Biochemist: What stands out on this target, an HTH hxlR-type domain-containing protein from Bacteria, is a pair of adjacent prolines in a loop beside its binding site. Proteins of this family are DNA-binding transcription regulators. The binder is a 65-residue minibinder.
Target: MVNEAADDSEICCPSRLVLDRIGDKWSVLIVLNLGDGPKRFSELRGVLHHVTPKVLTYTLRGMERDGLLTRTVFAEVPPRVEYELTPLGHSLRPVMEPITTWAEEHVDEVLSLRKAHDTRSADEFAG
Starting design: MEEVKGLTNNEKMDYAIYIYYSIEELAKKNEKAKEIREKALEILEEEEISDEDLYELVEEYKELQ
What does the binder place against those prolines, and what surrounds them?

Structural biologist: They are the target's P78 and P79. In the starting model, the binder's L7, E11 and Y15 lie against P78, while Y15 and Y18 cover P79. Further along binder helix 1, D14 pairs with the target's R40, and I17 meets F41 and T57. Y20, Y21 and E24 face a polar patch that includes R61, R71 and Y83. Binder helix 2 brings L41, L44 and E45 to the target's K54, R45 and P53. All of this is computed: a structure prediction model's view of the interface, not a laboratory assay, decides which designs count as better. Whether any of them really binds is unknown.

Biochemist: Take M13L+D14N+E45R on the starting design. M13 packs on the target's S42. D14 makes a salt bridge with R40 and hydrogen-bonds to both the side chain and backbone of S42. On helix 2, E45 rests against P53. How does it fare?

Structural biologist: It is a much poorer predicted binder, so the starting design remains the best design so far. The model doesn't place any of the three new side chains reliably, which leaves no new contacts to interpret. One plausible factor is that N14 has no charge to pair with the target's R40, but the three substitutions can't be separated.

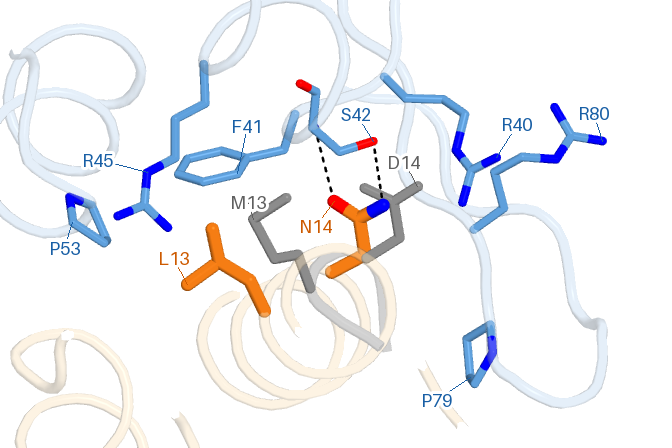
M13L and D14N near the target's R40, S42 and R45, with the old side chains in gray, the new ones in orange and the target's residues in blue. Throughout, dashed lines are the polar contacts of just the one model drawn; the description keeps to bonds found in a majority of the models.

Biochemist: The next design, Y15I+E45L, also starts from the original. Y15 packs on both target prolines, P78 and P79, and E45 on P53.

Structural biologist: The modelled interface deteriorates badly, and neither substitution is kept. I15 still reaches P78 and P79, but L45 only grazes the target's P53 and K54. Isoleucine lacks tyrosine's aromatic ring, which may make it a weaker partner for prolines, though the surviving contacts don't explain so large a drop.

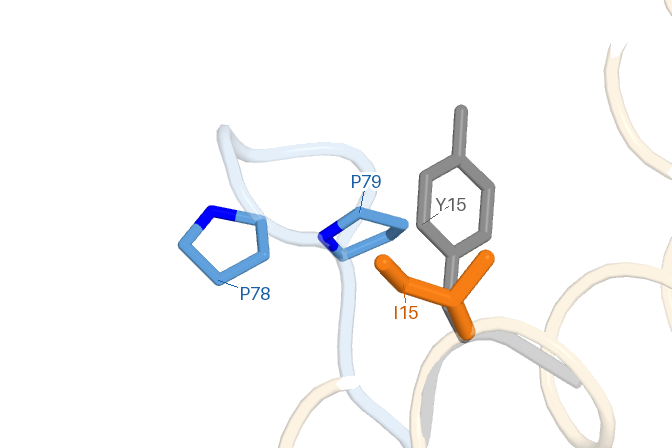
Y15I beside the target's P78 and P79.

Biochemist: Now Y21H+L41R+L44M, again on the starting design. Y21 packs on the target's R61 and R71 and hydrogen-bonds to Y83. On helix 2, L41 lies on K54, while L44 packs on P53 and its backbone hydrogen-bonds to R45.

Structural biologist: This one falls far behind in the prediction, and the starting design stays in place. None of the new side chains has a dependable position. L41R may contribute by bringing a positive charge towards the target's K54, which is also positive, but the design doesn't test it alone.

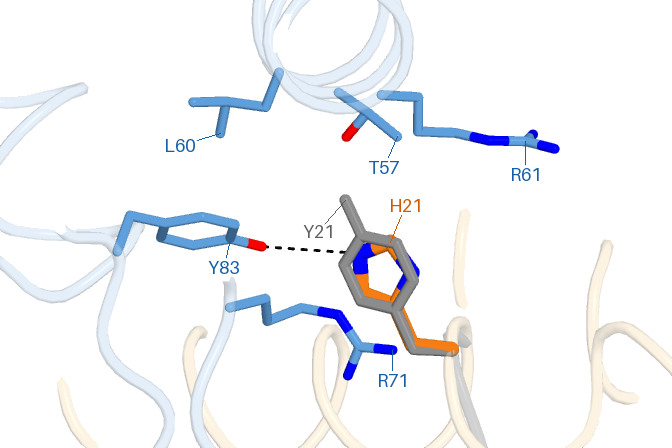
Y21H near the target's R61, R71 and Y83.

Biochemist: M13Q+K34R returns to position 13, where M13 touches the target's S42. K34, on helix 2, has no steady contact with the target.

Structural biologist: It is a better predicted binder and becomes the best design so far, so both substitutions carry forward. Q13 now packs on the target's R45 as well as S42. A polar side chain probably suits those polar neighbours better than methionine. R34 still touches nothing steadily, so Q13 is the likelier source of the gain, though the pair isn't split.

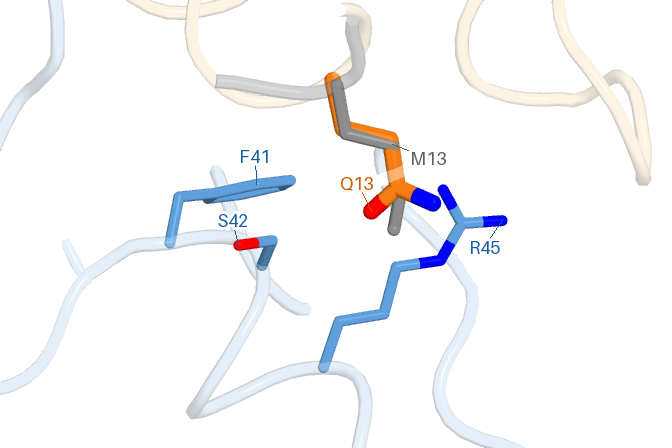
M13Q near the target's S42 and R45.

Biochemist: On that new best, consider Y15E+I17F+E46Q. Y15 packs on the target's P79, I17 on F41, T57 and V81, and the loop residue E46 just brushes R45.

Structural biologist: The prediction barely separates it from the best design so far, which is retained. E15 moves to the target's P78, F17 keeps F41 and T57 but loses V81, and Q46 has no steady contact. Elsewhere, Y21 gains contacts with T57, R61 and E64, while E11, D14 and Y18 each lose one. Those gains and losses may roughly cancel.

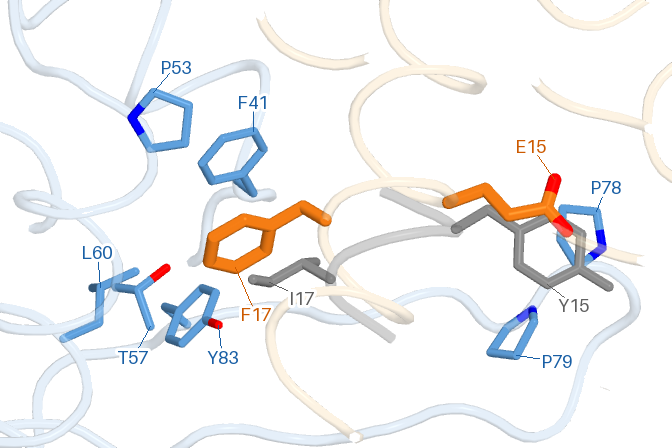
Y15E and I17F near the target's F41, T57, P78 and P79.

Biochemist: L7Q+Q13M+Y20F is built on the same best design. L7 sits on the target's P78, Q13 on S42 and R45, and Y20 on T57 and R61.

Structural biologist: It is predicted to bind far more weakly, and nothing is carried forward. Q7 stays on the target's P78, but M13 shifts to F41, and F20 has no steady contact. Y21 also loses its hydrogen bond to Y83. Methionine can't offer the polar contacts glutamine can, which may matter beside S42 and R45, but three changes are mixed here.

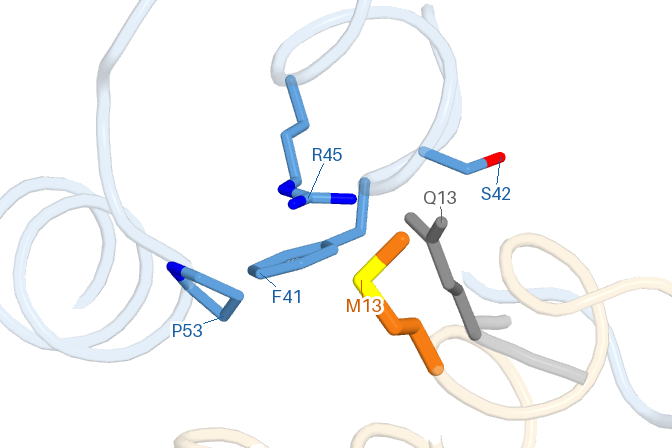
Q13M near the target's F41, S42 and R45.

Biochemist: What about Y15M+Y18S+E45D? Y15 packs on the target's P79, Y18 on V73 and P79, and E45 on P53.

Structural biologist: It comes out far behind, so the best design so far is unchanged. Some new contacts look attractive: the S18 side chain hydrogen-bonds to the backbone of the target's P79 and V81, D45 forms a salt bridge with K54, and E24 gains one with R71. M15 touches P78. Yet L7 and E11 let go of P78, and Q13 loses S42. Removing two aromatic rings beside the prolines may cost more than the new polar contacts return.

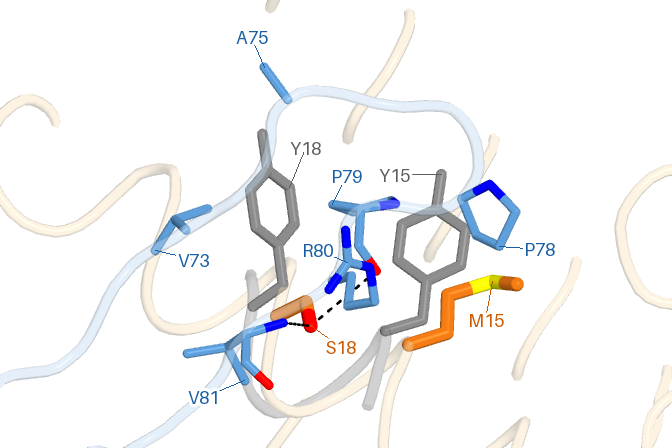
Y15M and Y18S near the target's P78, P79 and V81.

Biochemist: E3P+I17V changes a loop residue, E3, with no steady target contact, and I17, which packs on the target's F41, T57 and V81.

Structural biologist: This is a poorer predicted binder, by a clear but not extreme margin, and neither substitution is kept. P3 still touches nothing steadily. V17 holds on to the target's F41 but loses T57 and V81, as might be expected of a smaller side chain. That makes I17V the easier change to suspect, without proving it.

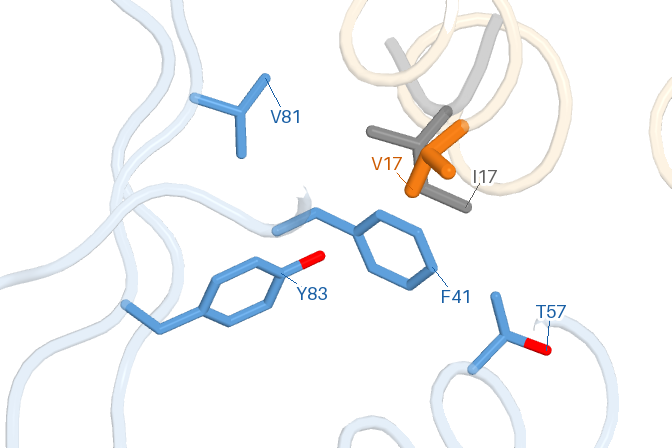
I17V near the target's F41, T57 and V81.

Biochemist: Next is Y18F+R37D+E45I. Y18 packs on the target's V73 and P79, R37 lies near the like-charged R61, and E45 packs on P53.

Structural biologist: The modelled interface is much worse, and the best design so far stands. F18 keeps both of its predecessor's contacts, D37 has no steady one, and I45 only skims the target's P53. E24 gains a salt bridge with R71, but Q13 loses S42 and Y21 loses R61. F18 lacks tyrosine's hydroxyl, yet nothing in the contacts shows that this is what hurts.

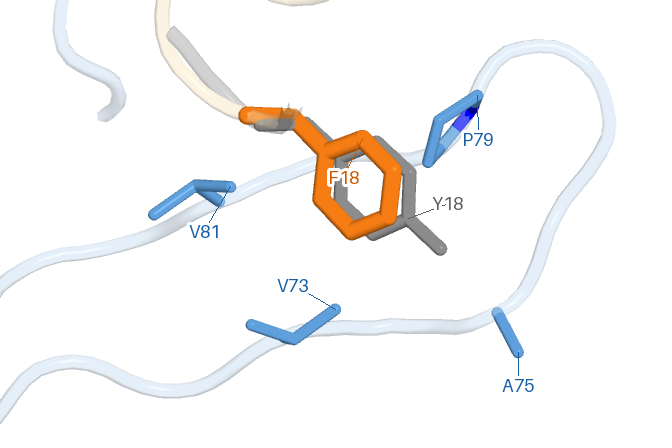
Y18F near the target's V73 and P79.

Biochemist: Q13I+L41V+E46D alters Q13, on the target's S42 and R45; L41, on K54, T57 and Y58; and E46, which lightly touches R45.

Structural biologist: It is predicted to bind much more weakly and is set aside. I13 packs on the target's F41 and S42 but gives up R45, V41 has no steady contact, and D46 still only brushes R45. E45 also comes away from P53. A nonpolar residue at 13 and a shorter one at 41 may both lose useful contact, but their shares can't be told apart.

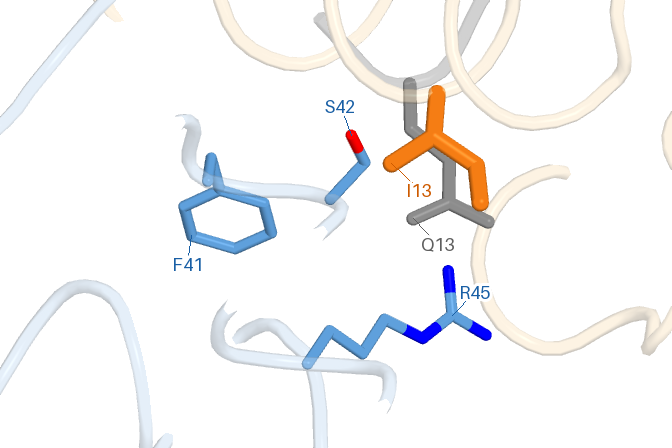
Q13I near the target's F41, S42 and R45.

Biochemist: I17M+Y21D+I23V puts three changes on helix 1. I17 packs on the target's F41, T57 and V81. Y21 packs on R61, R71 and Y83 and hydrogen-bonds to Y83. I23 makes no steady contact.

Structural biologist: The modelled interface improves, and all three substitutions join the best design so far. M17 packs on the target's F41, P53 and T57. D21 hydrogen-bonds to T57 and forms a salt bridge with R71, while V23 remains out of contact. An acidic residue near an arginine is a sensible match, though M17 may share the benefit. The gain comes despite lost contacts at E11, D14 and Y18.

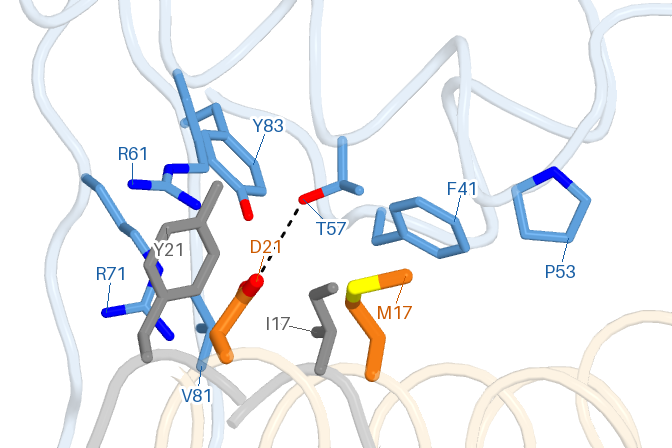
I17M and Y21D near the target's F41, P53, T57 and R71.

Biochemist: With those in place, Q13H+Y15E is tried. Q13 packs on the target's S42 and hydrogen-bonds to R45, and Y15 packs on P78 and P79.

Structural biologist: It ends up a far poorer predicted binder, and neither change is retained. Neither new side chain is placed with any certainty, so the contacts offer no explanation. Y15E came out level in an earlier combination, so it doesn't look harmful in every setting. The loss may lie with H13 or with the pairing.

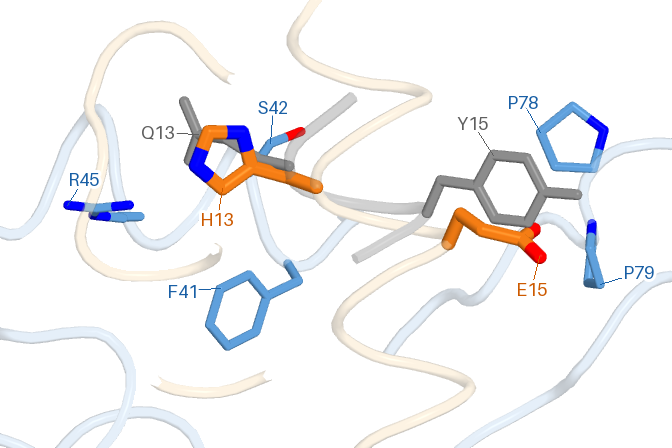
Q13H and Y15E near the target's S42, R45, P78 and P79.

Biochemist: Q13E+D14E+Y15V changes three neighbours. Q13 meets the target's S42 and R45, D14 holds R40 and S42, and Y15 covers P78 and P79.

Structural biologist: The prediction puts it well behind the best design so far, which doesn't change. The model is unsure where all three new residues go. E14 keeps the negative charge but is longer than aspartate, so charge alone may not satisfy the spot by the target's R40 and S42. That is tentative, given the other two changes.

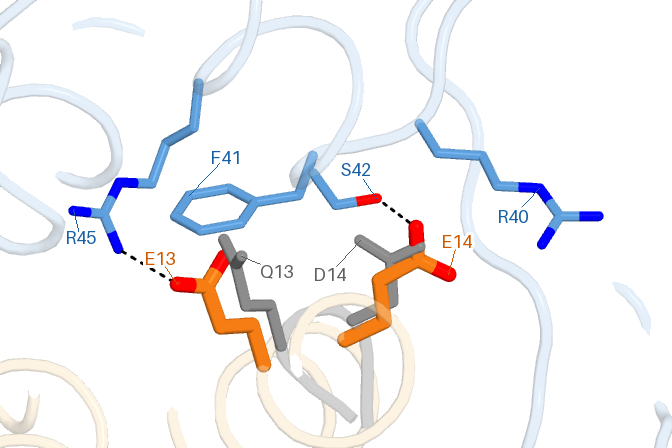
Q13E and D14E near the target's R40, S42 and R45.

Biochemist: Consider D14L+M17W+L41F. D14 has its salt bridge with the target's R40 and hydrogen bonds to S42, M17 packs on F41, P53 and T57, and L41 on K54.

Structural biologist: The modelled interface deteriorates sharply, and nothing carries forward. No new side chain has a reliable position. L14 can't form a salt bridge with the target's R40, a plausible part of the loss, while the much bulkier W17 may be another.

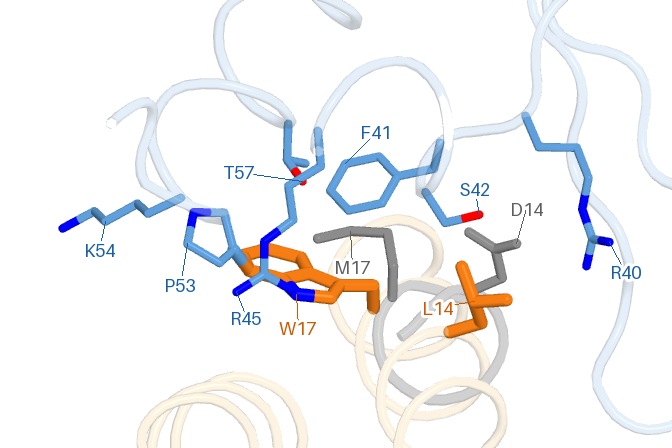
D14L and M17W near the target's R40, S42, F41 and T57.

Biochemist: D14M+M17H+Y18L touches two of those positions again, along with Y18, which now packs on the target's P79 alone.

Structural biologist: It is also predicted to bind much more weakly, and the best design so far remains. Again the new side chains can't be located with confidence. Uncharged M14 loses the means to pair with the target's R40, and H17 is more polar than the methionine that sits against F41. Either could contribute.

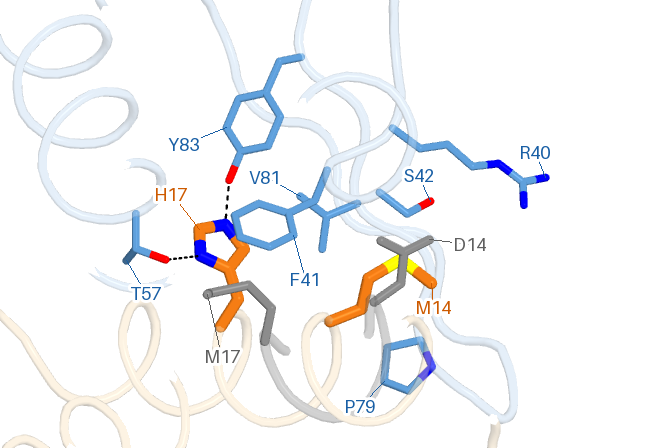
D14M and M17H near the target's R40, F41, S42 and T57.

Biochemist: L7F+D14N+E24Y keeps aromatic or polar character at each site. L7 packs on the target's P78, D14 bonds with R40 and S42, and E24 forms a salt bridge with R61.

Structural biologist: It lands far behind in the prediction and is not adopted. Here the contacts are readable. F7 stays on the target's P78. N14 keeps its hydrogen bonds to S42 and still packs on R40, but the salt bridge is gone. Y24 packs on R61 without a charge, although E25 picks up a salt bridge there. Losing negative charge opposite arginines is a reasonable explanation, shared between two positions.

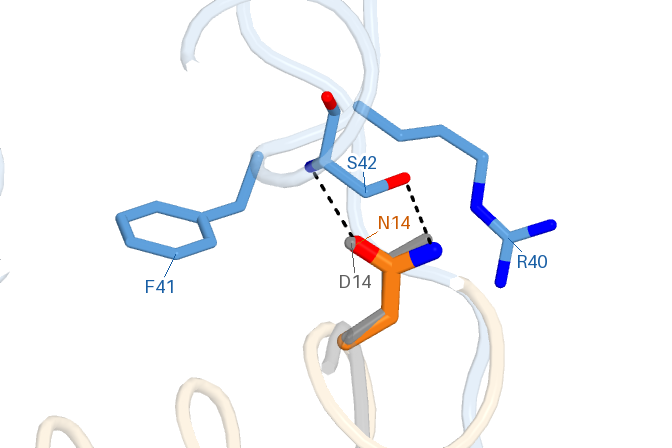
D14N near the target's R40 and S42.

Biochemist: D21Q+E25D+R37T starts with D21, which hydrogen-bonds to the target's T57 and forms a salt bridge with R71. E25 and R37 have no steady contacts.

Structural biologist: This is a better predicted binder and becomes the best design so far, with all three substitutions kept. Q21 hydrogen-bonds to the target's T57, R71 and Y83, and D25 forms a salt bridge with R61. T37 still makes no steady contact. Q21 gives up a charge but gains a polar partner, and D25 adds a charge pair, so both may help.

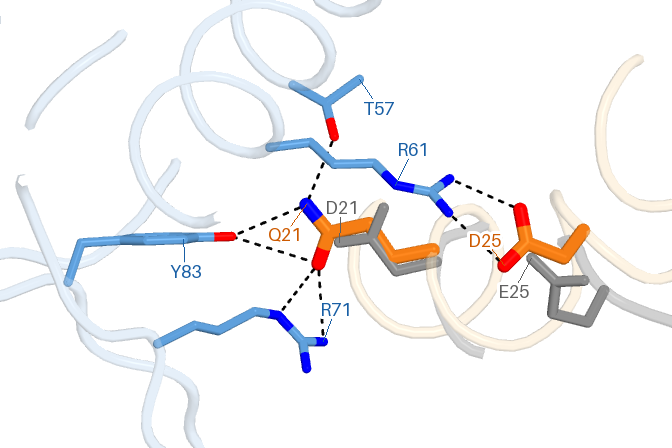
D21Q and E25D near the target's T57, R61, R71 and Y83.

Biochemist: On that design, Q13Y+Q21Y replaces two glutamines. Q13 meets the target's S42 and R45, and Q21 hydrogen-bonds to T57, R71 and Y83.

Structural biologist: It is a much poorer predicted binder, and both glutamines stay. Neither tyrosine has a trustworthy position. Each is bulkier than glutamine and may not fit among the same polar partners, but the model doesn't show which one matters more.

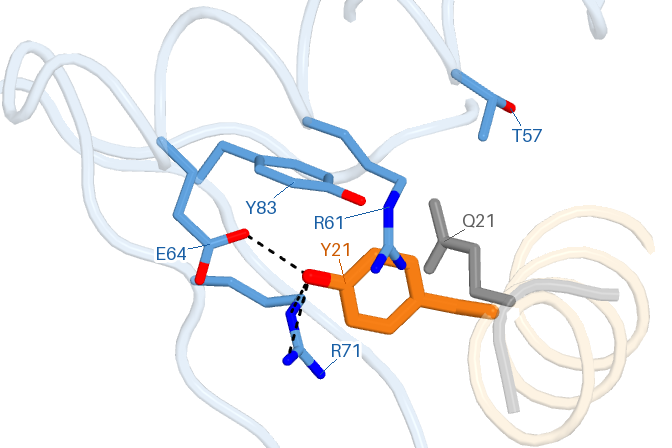
Q21Y near the target's T57, R71 and Y83.

Biochemist: Y18F+L41E revisits Y18, on the target's P79, and L41, on K54.

Structural biologist: The prediction drops a long way, so neither is adopted. F18 keeps the target's P79 and adds V81, while E41 packs on P53 and not K54. Around them, Q13 loses its hydrogen bond to R45, Y20 moves from T57 to P53 and K54, and E45 leaves P53. Replacing nonpolar L41 with a charged residue may disturb this edge, but Y18F can't be excluded.

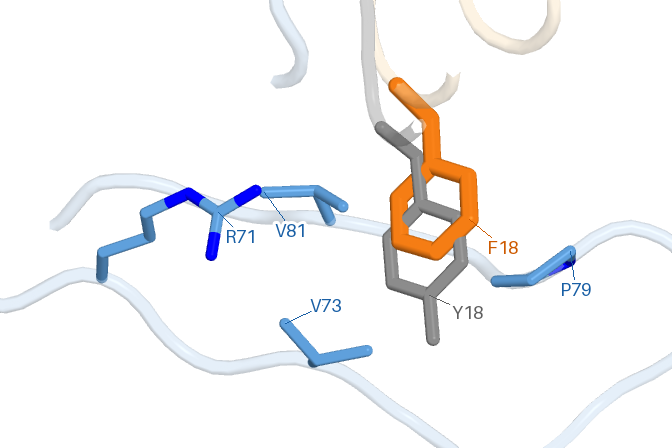
Y18F near the target's V73, P79 and V81.

Biochemist: Which design stands at the end, and what does this target want from a binder?

Structural biologist: The overall best is the one that gained D21Q+E25D+R37T, on top of M13Q+K34R and I17M+Y21D+I23V. It is predicted to bind far more tightly than the starting design.
Final design: MEEVKGLTNNEKQDYAMYIYQSVEDLAKKNEKAREITEKALEILEEEEISDEDLYELVEEYKELQ

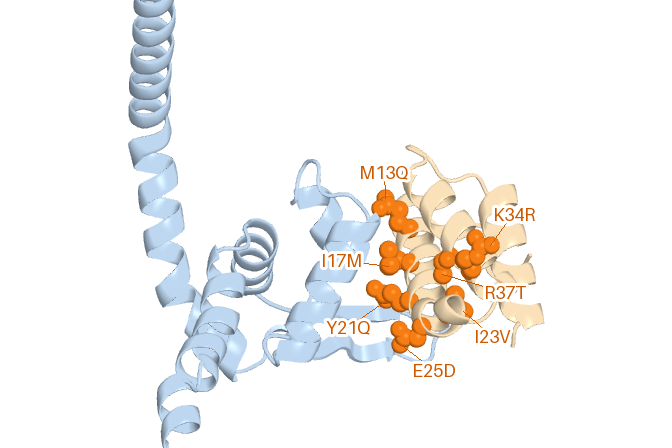
The whole final complex, with the target in pale blue, the binder in pale orange and the side chains that differ from the start as orange spheres.

Biochemist: And the general lessons?

Structural biologist: The predictions favor an aspartate at 14, facing the target's R40 and S42. Asparagine, glutamate, leucine and methionine all appear in designs that fall far behind, though always beside other changes. At 13, they favor glutamine against S42 and R45. Being polar isn't enough, since histidine and glutamate also sit in failing combinations.

Position 17 wants a mid-sized, nonpolar side chain against the target's F41 and T57. Methionine is in a winning design, phenylalanine in one that breaks even, and valine, tryptophan and histidine in ones that lose. At 21, a polar residue that can engage T57 and R71 looks best, with glutamine the current choice. Acids at 24 and 25 suit R61, although D25 is never tested alone.

Near the prolines, keeping Y18 is the cautious choice, because serine, leucine and phenylalanine there all accompany large losses. Y15 is less clear-cut, since glutamate once holds level. On helix 2, L41 and E45 are best left alone: every replacement tried comes in a much weaker design, but never by itself. What to avoid, then, is giving up the charge facing R40, putting nonpolar or bulky residues at 13, and disturbing several contact positions at once.